The starting design was a helical minibinder of 69 residues that lay with its first and third helices against an M67 family metallopeptidase from an Anaerolineales bacterium. All structures and effects on binding described here were predicted by computation, and none was measured experimentally.

Target: MFDFNDLMGPRPTMLQLTATQLAALLSHLRDVLPEEGCGLLAGQNGVVRQVIPVENELHSETRFAMAGSPMVSALVDILKAGWQLSAIYHSHPAGPARLSPTDLAQLSYPDTLQLVVSLAQPDTPDLRAYWVEDGEIEAIPIQIV

Starting design: MTQEEIDFLIAYKAIAILIKLYKKMGIDEKDIKELEEMLEKAKTMEDLQEVISEIDKLFKKFLAEKAKQ

This is the structural model for those sequences.
Amino acid sequence: MFDFNDLMGPRPTMLQLTATQLAALLSHLRDVLPEEGCGLLAGQNGVVRQVIPVENELHSETRFAMAGSPMVSALVDILKAGWQLSAIYHSHPAGPARLSPTDLAQLSYPDTLQLVVSLAQPDTPDLRAYWVEDGEIEAIPIQIV
Amino acid sequence: MTQEEIDFLIAYKAIAILIKLYKKMGIDEKDIKELEEMLEKAKTMEDLQEVISEIDKLFKKFLAEKAKQ
Repeated sequence: MFDFNDLMGPRPTMLQLTATQLAALLSHLRDVLPEEGCGLLAGQNGVVRQVIPVENELHSETRFAMAGSPMVSALVDILKAGWQLSAIYHSHPAGPARLSPTDLAQLSYPDTLQLVVSLAQPDTPDLRAYWVEDGEIEAIPIQIV
Repeated sequence: MTQEEIDFLIAYKAIAILIKLYKKMGIDEKDIKELEEMLEKAKTMEDLQEVISEIDKLFKKFLAEKAKQ
């Protein structure tokens, strides 16, 4: 059986993005306002190599979901590039950069690193990274290089 | 390995990852077991497409159930 942990790698202690990757991520999230935006971060050991936007199937200002077919397509691209799924990202257009109880209850992606971006103040976005496991949340540092 | 074999293995791995995510998201265990059995028995790309089709159906069912809450 395929080992999920081999593909995801070990639990990261940090999420690292370049300034260029951050700019691309923010550009996507701003472009889809007022809806929540979402996508995947490809890379290895918490070091991001590619930002992969994915359509928010819900087209909602307060929730996000990624459909199965687009998720498989994105995961195939990540694996073909030789990388791992480093994180899932999404935005809160009007709320803080925190995982809400609703986020955890409805469509959280457990055992993954979650990057949450608040655009409540679009010119000064707030970014938080969290490791989510079995309903537990741990804040993970973000480094911009 | 042939390109066809490589493509199959990559798609197989991507689907396996998604099924494990769905399991942790709380999709019904009976449906997860069906997906796992379909994937384990898959031998062709057409078989994998059938698994993806079932995944899409279960995702829509899951979203509909969450909307009632």

On the binder's first helix, Ile10, Ala14, Ile15, Ile17 and Leu18 covered a largely hydrophobic target helix bearing Met71, Val72, Leu75, Val76 and Leu79. Binder Lys24 and Met25 reached target residues Tyr109 to Asp111. On the binder's third helix, Asp56 hydrogen-bonded to target Ser69, and Phe59 rested on the target loop from Ala65 to Ala67. This design served as the current lead until a mutant outranked it.

The A11L/I15L mutant was predicted to be neutral and was not kept. Leu15 covered target Val72 as isoleucine had, Leu11 only grazed target Val72 and Val76, and binder Ile52 lost its contact with Val72. The added hydrophobic bulk apparently found little to bury.

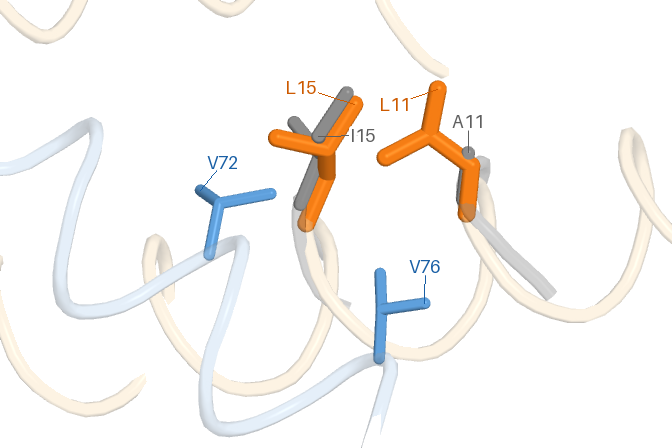
A11L/I15L beside target Val72 and Val76, with old side chains in gray, new ones in orange and target residues in blue. The close-ups each come from a single predicted structure, whose polar contacts are dashed; the description keeps to bonds found in a majority of the models.

With M25Q, computed binding went down. Methionine had packed against target Tyr109, whereas glutamine merely brushed that ring and nearby residues. A polar amide probably suited the aromatic surface less well, and a new hydrogen bond from binder Tyr22 to the backbone of target Met66 did not compensate.

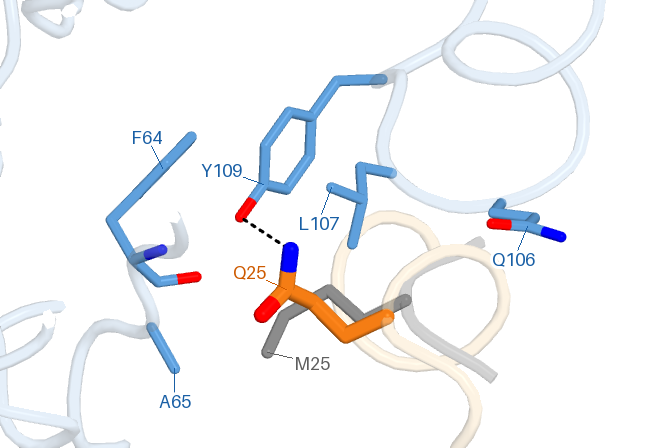
M25Q near target Phe64, Leu107 and Tyr109, with the old binder superimposed on the new pose.

L18E/D56F was predicted to be strongly deleterious. Leu18 had lain against target Gly68 and Met71, and Asp56 had hydrogen-bonded to target Ser69, but the mutant could not be placed reliably. Either burying a charge or removing a hydrogen-bond acceptor could have been responsible.

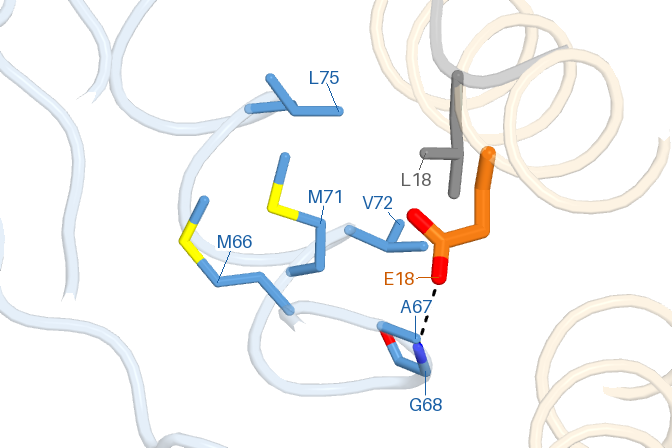
L18E near target Gly68, Met71, Val72 and Leu75.

The conservative change K24R ranked lower than the current lead. Arginine kept lysine's contact with target Pro110 and its salt bridge to Asp111, and added a bridge to target Asp134, but no longer packed against Asp111. Close fit may have mattered more here than additional charge pairing.

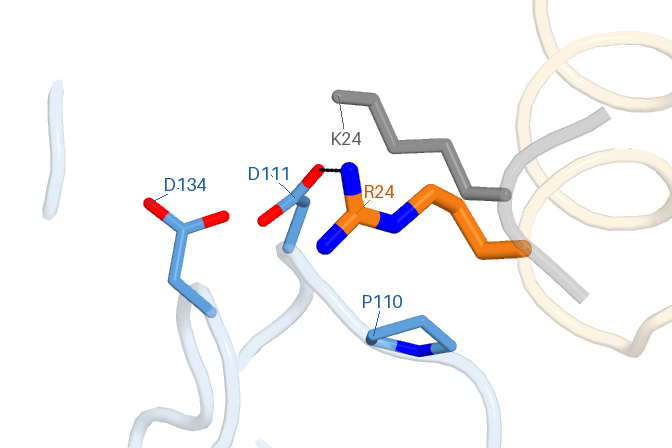
K24R with target Pro110, Asp111 and Asp134.

Y22T was expected to hurt binding. Tyrosine had only skimmed target Ala67 and Gly68, and threonine made no lasting contact. Meanwhile, target Ala65 exchanged binder Phe59 for Leu63 as its partner. The ring may have supported neighbouring side chains, although these contacts did not clearly explain the loss.

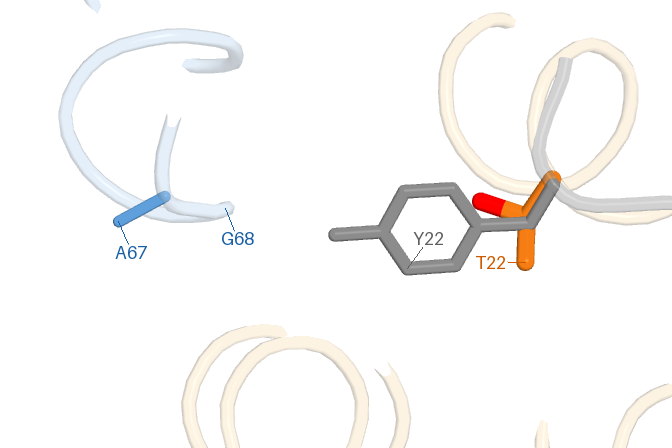
Y22T opposite target Ala67 and Gly68.

Computed binding held steady with D56E, and the current lead stayed in place. Glutamate gave up aspartate's hydrogen bond to the side chain of target Ser69, but kept the bond to its backbone and lay against target Gly68 and Ser69. Either carboxylate seemed able to cap the start of this helix, where backbone amides lack partners within the helix.

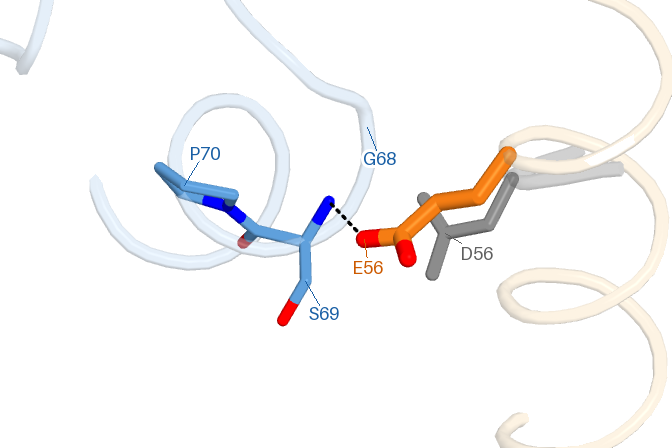
D56E beside target Gly68, Ser69 and Pro70.

The F59L/K66L mutant ranked far lower. Where phenylalanine had spanned target Ala65, Met66 and Ala67, Leu59 reached only Ala67, and binder Ala14 also lost contact with target Val76. Firmer contact between position 66 and target Gln106, and a salt bridge from binder Asp7 to target Lys80, did not offset this. Reduced coverage of the loop was a plausible cause, but neither change was tested alone.

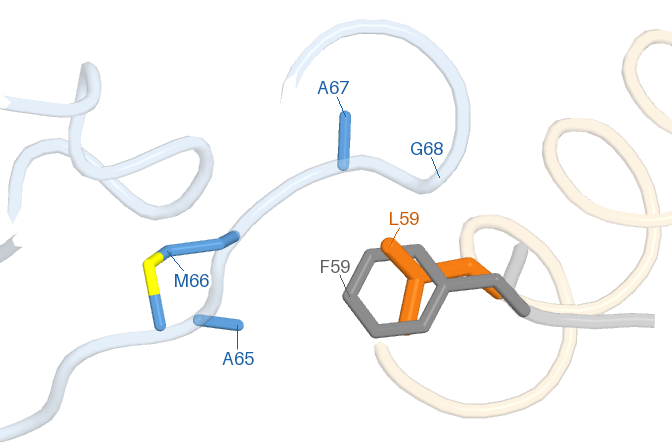
F59L against the target segment from Ala65 to Gly68.

F59Y was predicted to be harmless but brought no gain, and it was not retained. Tyrosine covered the same target residues as phenylalanine, Ala65 to Ala67, while a few packing contacts shifted elsewhere. The shared ring presumably did the work, with little added by the hydroxyl.

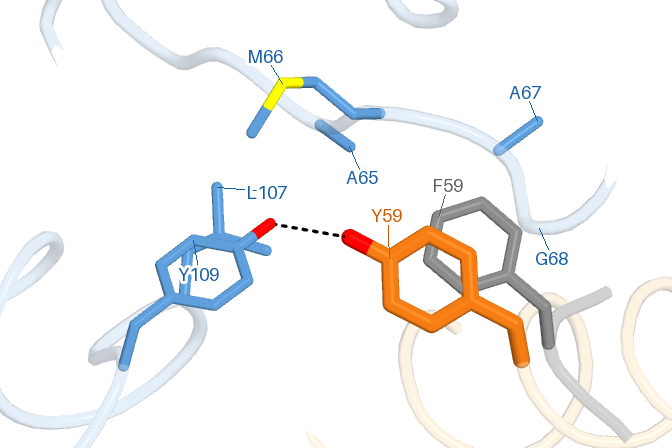
F59Y with target Ala65 to Gly68, Leu107 and Tyr109.

K24V was predicted to be harmful. Valine touched target Tyr109 and Pro110 but lost both the packing and the salt bridge with Asp111, and binder Lys66 came near the like charge of target Arg63. Since arginine had also lost that packing, lysine's particular fit against Asp111 appeared to matter.

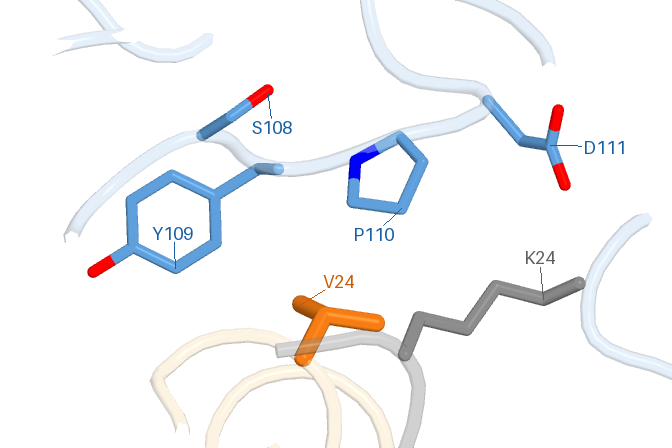
K24V alongside target Ser108 to Asp111.

Computed binding went down sharply with A14L. Alanine had nestled against target Leu75 and Val76, and with leucine no dependable arrangement of the complex emerged. Although the surface was hydrophobic, the helices probably approached too closely here to admit a large side chain.

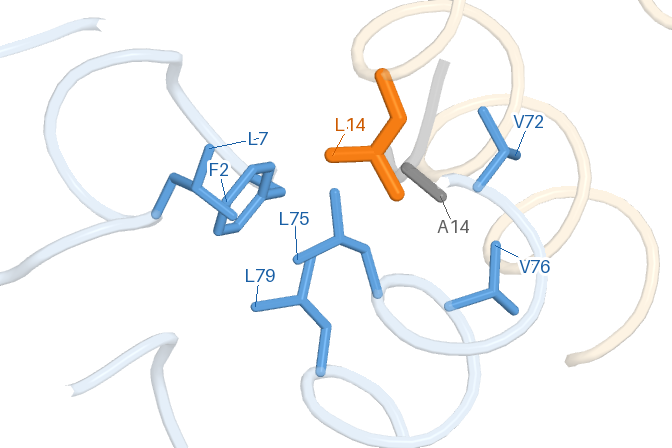
A14L among target Val72, Leu75, Val76 and Leu79.

A14M/L21Y was expected to hurt badly. It enlarged both the closely packed Ala14 and Leu21, which had lightly touched target Met71, Pro110 and Thr112, and left the binder's placement uncertain. Crowding at position 14 would agree with A14L, though the tyrosine's share could not be separated.

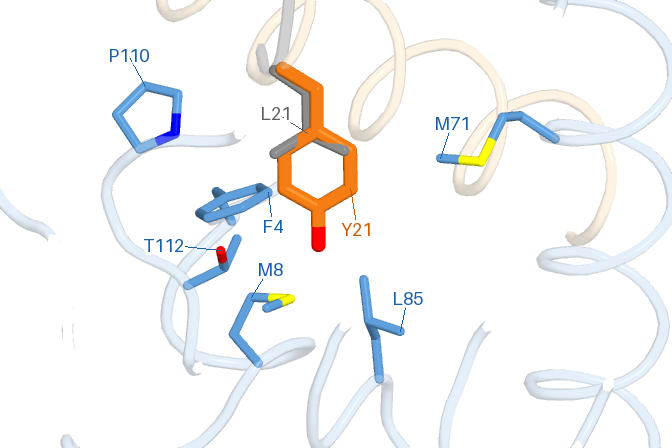
L21Y near target Phe4, Met71, Pro110 and Thr112, with the mutant superimposed on the earlier design's pose.

K13R/K20E was predicted to be beneficial and became the current lead. Lys13 had contacted target Phe2, whereas Arg13 lay against target Leu79, and position 20 stayed on target Phe4 despite its reversed charge. Binder Ile17, Lys24 and Leu63 gained contacts with target Leu79, Phe4 and Ala65, respectively. The benefit may have come from this broader packing, but it could not be assigned to either change.

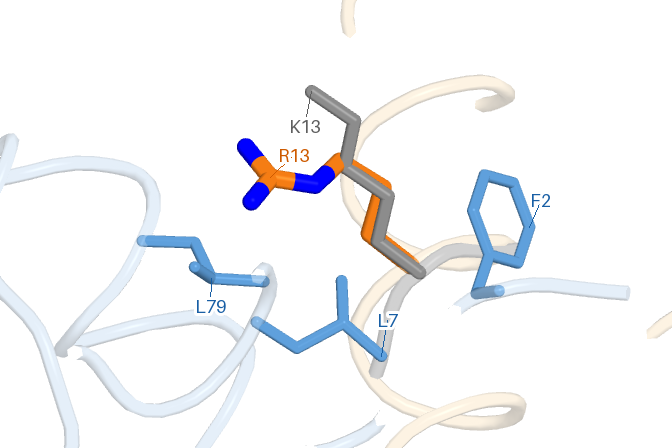
K13R with target Phe2, Leu7 and Leu79.

On this new background, I17Q/L21E ranked much lower. Ile17 had sat among target Leu7, Leu75 and Leu79, and Leu21 against target Phe4. The mutant docked differently, with Gln17 on target Phe2 and Glu21 hydrogen-bonded to the backbone of target Met1. Together, the polar side chains seemingly removed the hydrophobic match that had positioned the first helix.

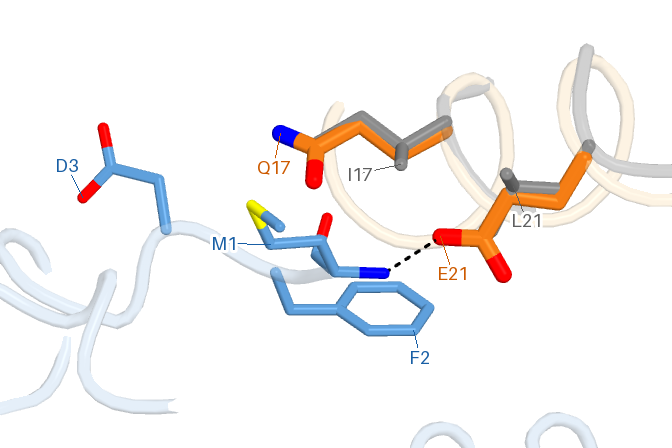
I17Q/L21E near target Met1, Phe2 and Asp3, with the old binder superimposed on the new pose.

I17R/L18D was predicted to be severely harmful. Charges replaced the side chains that had covered the target's leucine cluster and Met71, and no well-defined complex resulted. Stripping water from charged groups against a nonpolar surface is costly, which probably explained the combined effect.

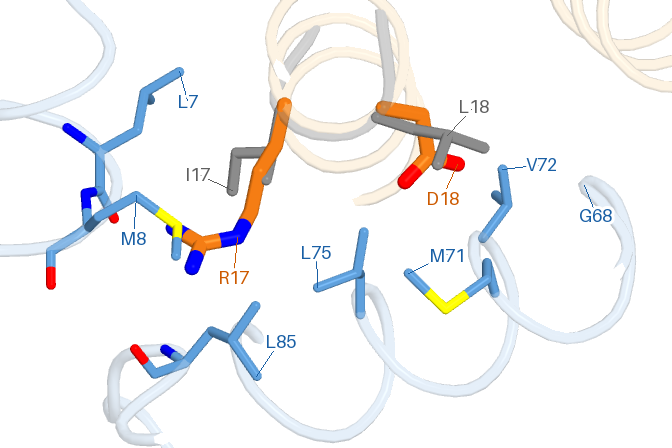
I17R/L18D near target Leu7, Gly68, Met71 and Leu75, with the mutant superimposed on the earlier design's pose.

Computed binding went up with F59W, which joined K13R/K20E in the current lead. Tryptophan kept phenylalanine's contacts with target Met66 and Ala67, traded Ala65 for Leu107, and formed hydrogen bonds to target Glu57 and the Met66 backbone. The indole offers a broader ring and an NH donor, which appeared to suit a site mixing nonpolar surface with oxygen acceptors.

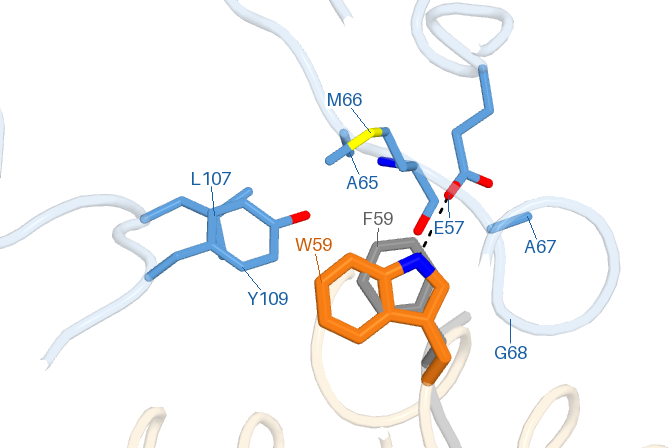
F59W among target Glu57, Met66, Ala67 and Leu107.

The I10L/L21M mutant ranked about level with the current lead and was set aside. Leu10 kept contact with target Leu79 and Lys80 but lost Val76, while Met21 settled on target Phe4 where leucine had made only glancing contacts. Binder Asp56 lost its bond to the side chain of target Ser69. These modest gains and losses may have cancelled.

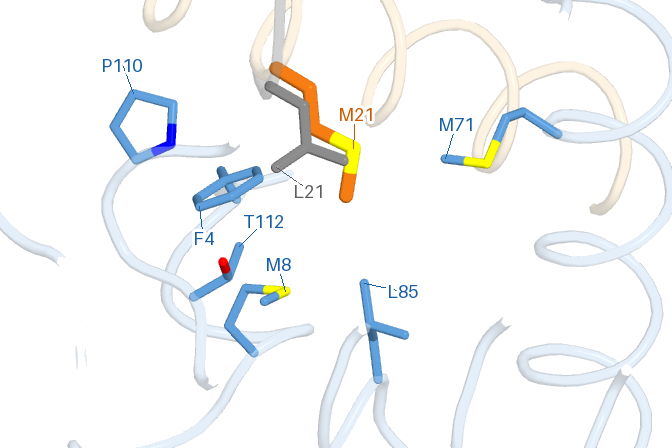
L21M near target Phe4, Met71, Pro110 and Thr112.

W59Y was predicted to be deleterious, so tryptophan remained. Tyrosine covered target Ala65 to Ala67 and still hydrogen-bonded to the Met66 backbone, but engaged neither Glu57 nor Leu107. This suggested that tryptophan's advantage lay in reaching those target residues.

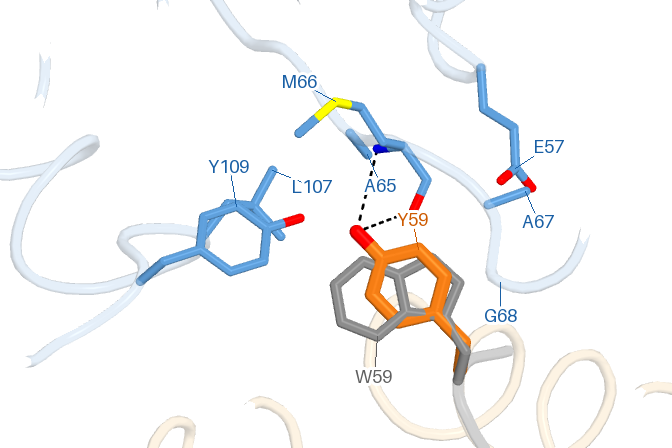
W59Y among target Glu57, Ala65, Met66 and Leu107.

The best design overall carried K13R/K20E/F59W. It ranked far higher than the starting design, and its interface was predicted with confidence.

Final design: MTQEEIDFLIAYRAIAILIELYKKMGIDEKDIKELEEMLEKAKTMEDLQEVISEIDKLWKKFLAEKAKQ

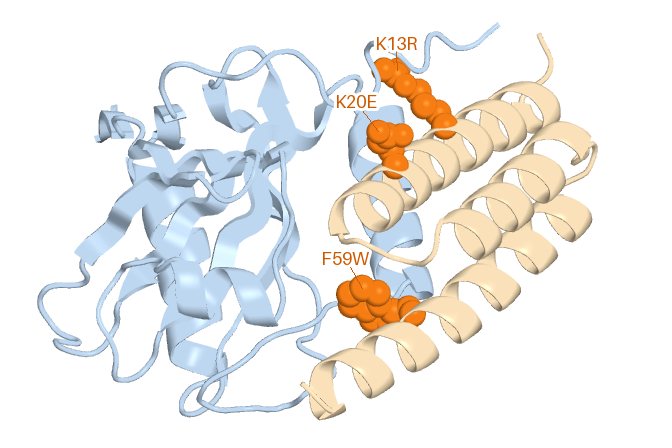
The final complex, with the target in pale blue, the binder in pale orange and the K13R/K20E/F59W side chains as orange spheres.

Taken together, the predictions favored a hydrophobic binder face along the target helix from Met71 to Leu79, with a small alanine at position 14 surrounded by aliphatic side chains at 10, 15, 17 and 18. Arg13 and Glu20 were favored as a pair at its edge. Further along, the preferred binder residues were Tyr22, Met25 against target Tyr109, and Lys24 against target Asp111. On the third helix, the predictions accepted either carboxylate at position 56 for the backbone of target Ser69, and favored tryptophan over smaller rings at 59, where it reached target Glu57, Met66 and Leu107. They argued against bulk at position 14, combinations placing polar or charged groups at 17, 18 and 21, and loss of the aromatic ring at 22 or, less certainly, at 59.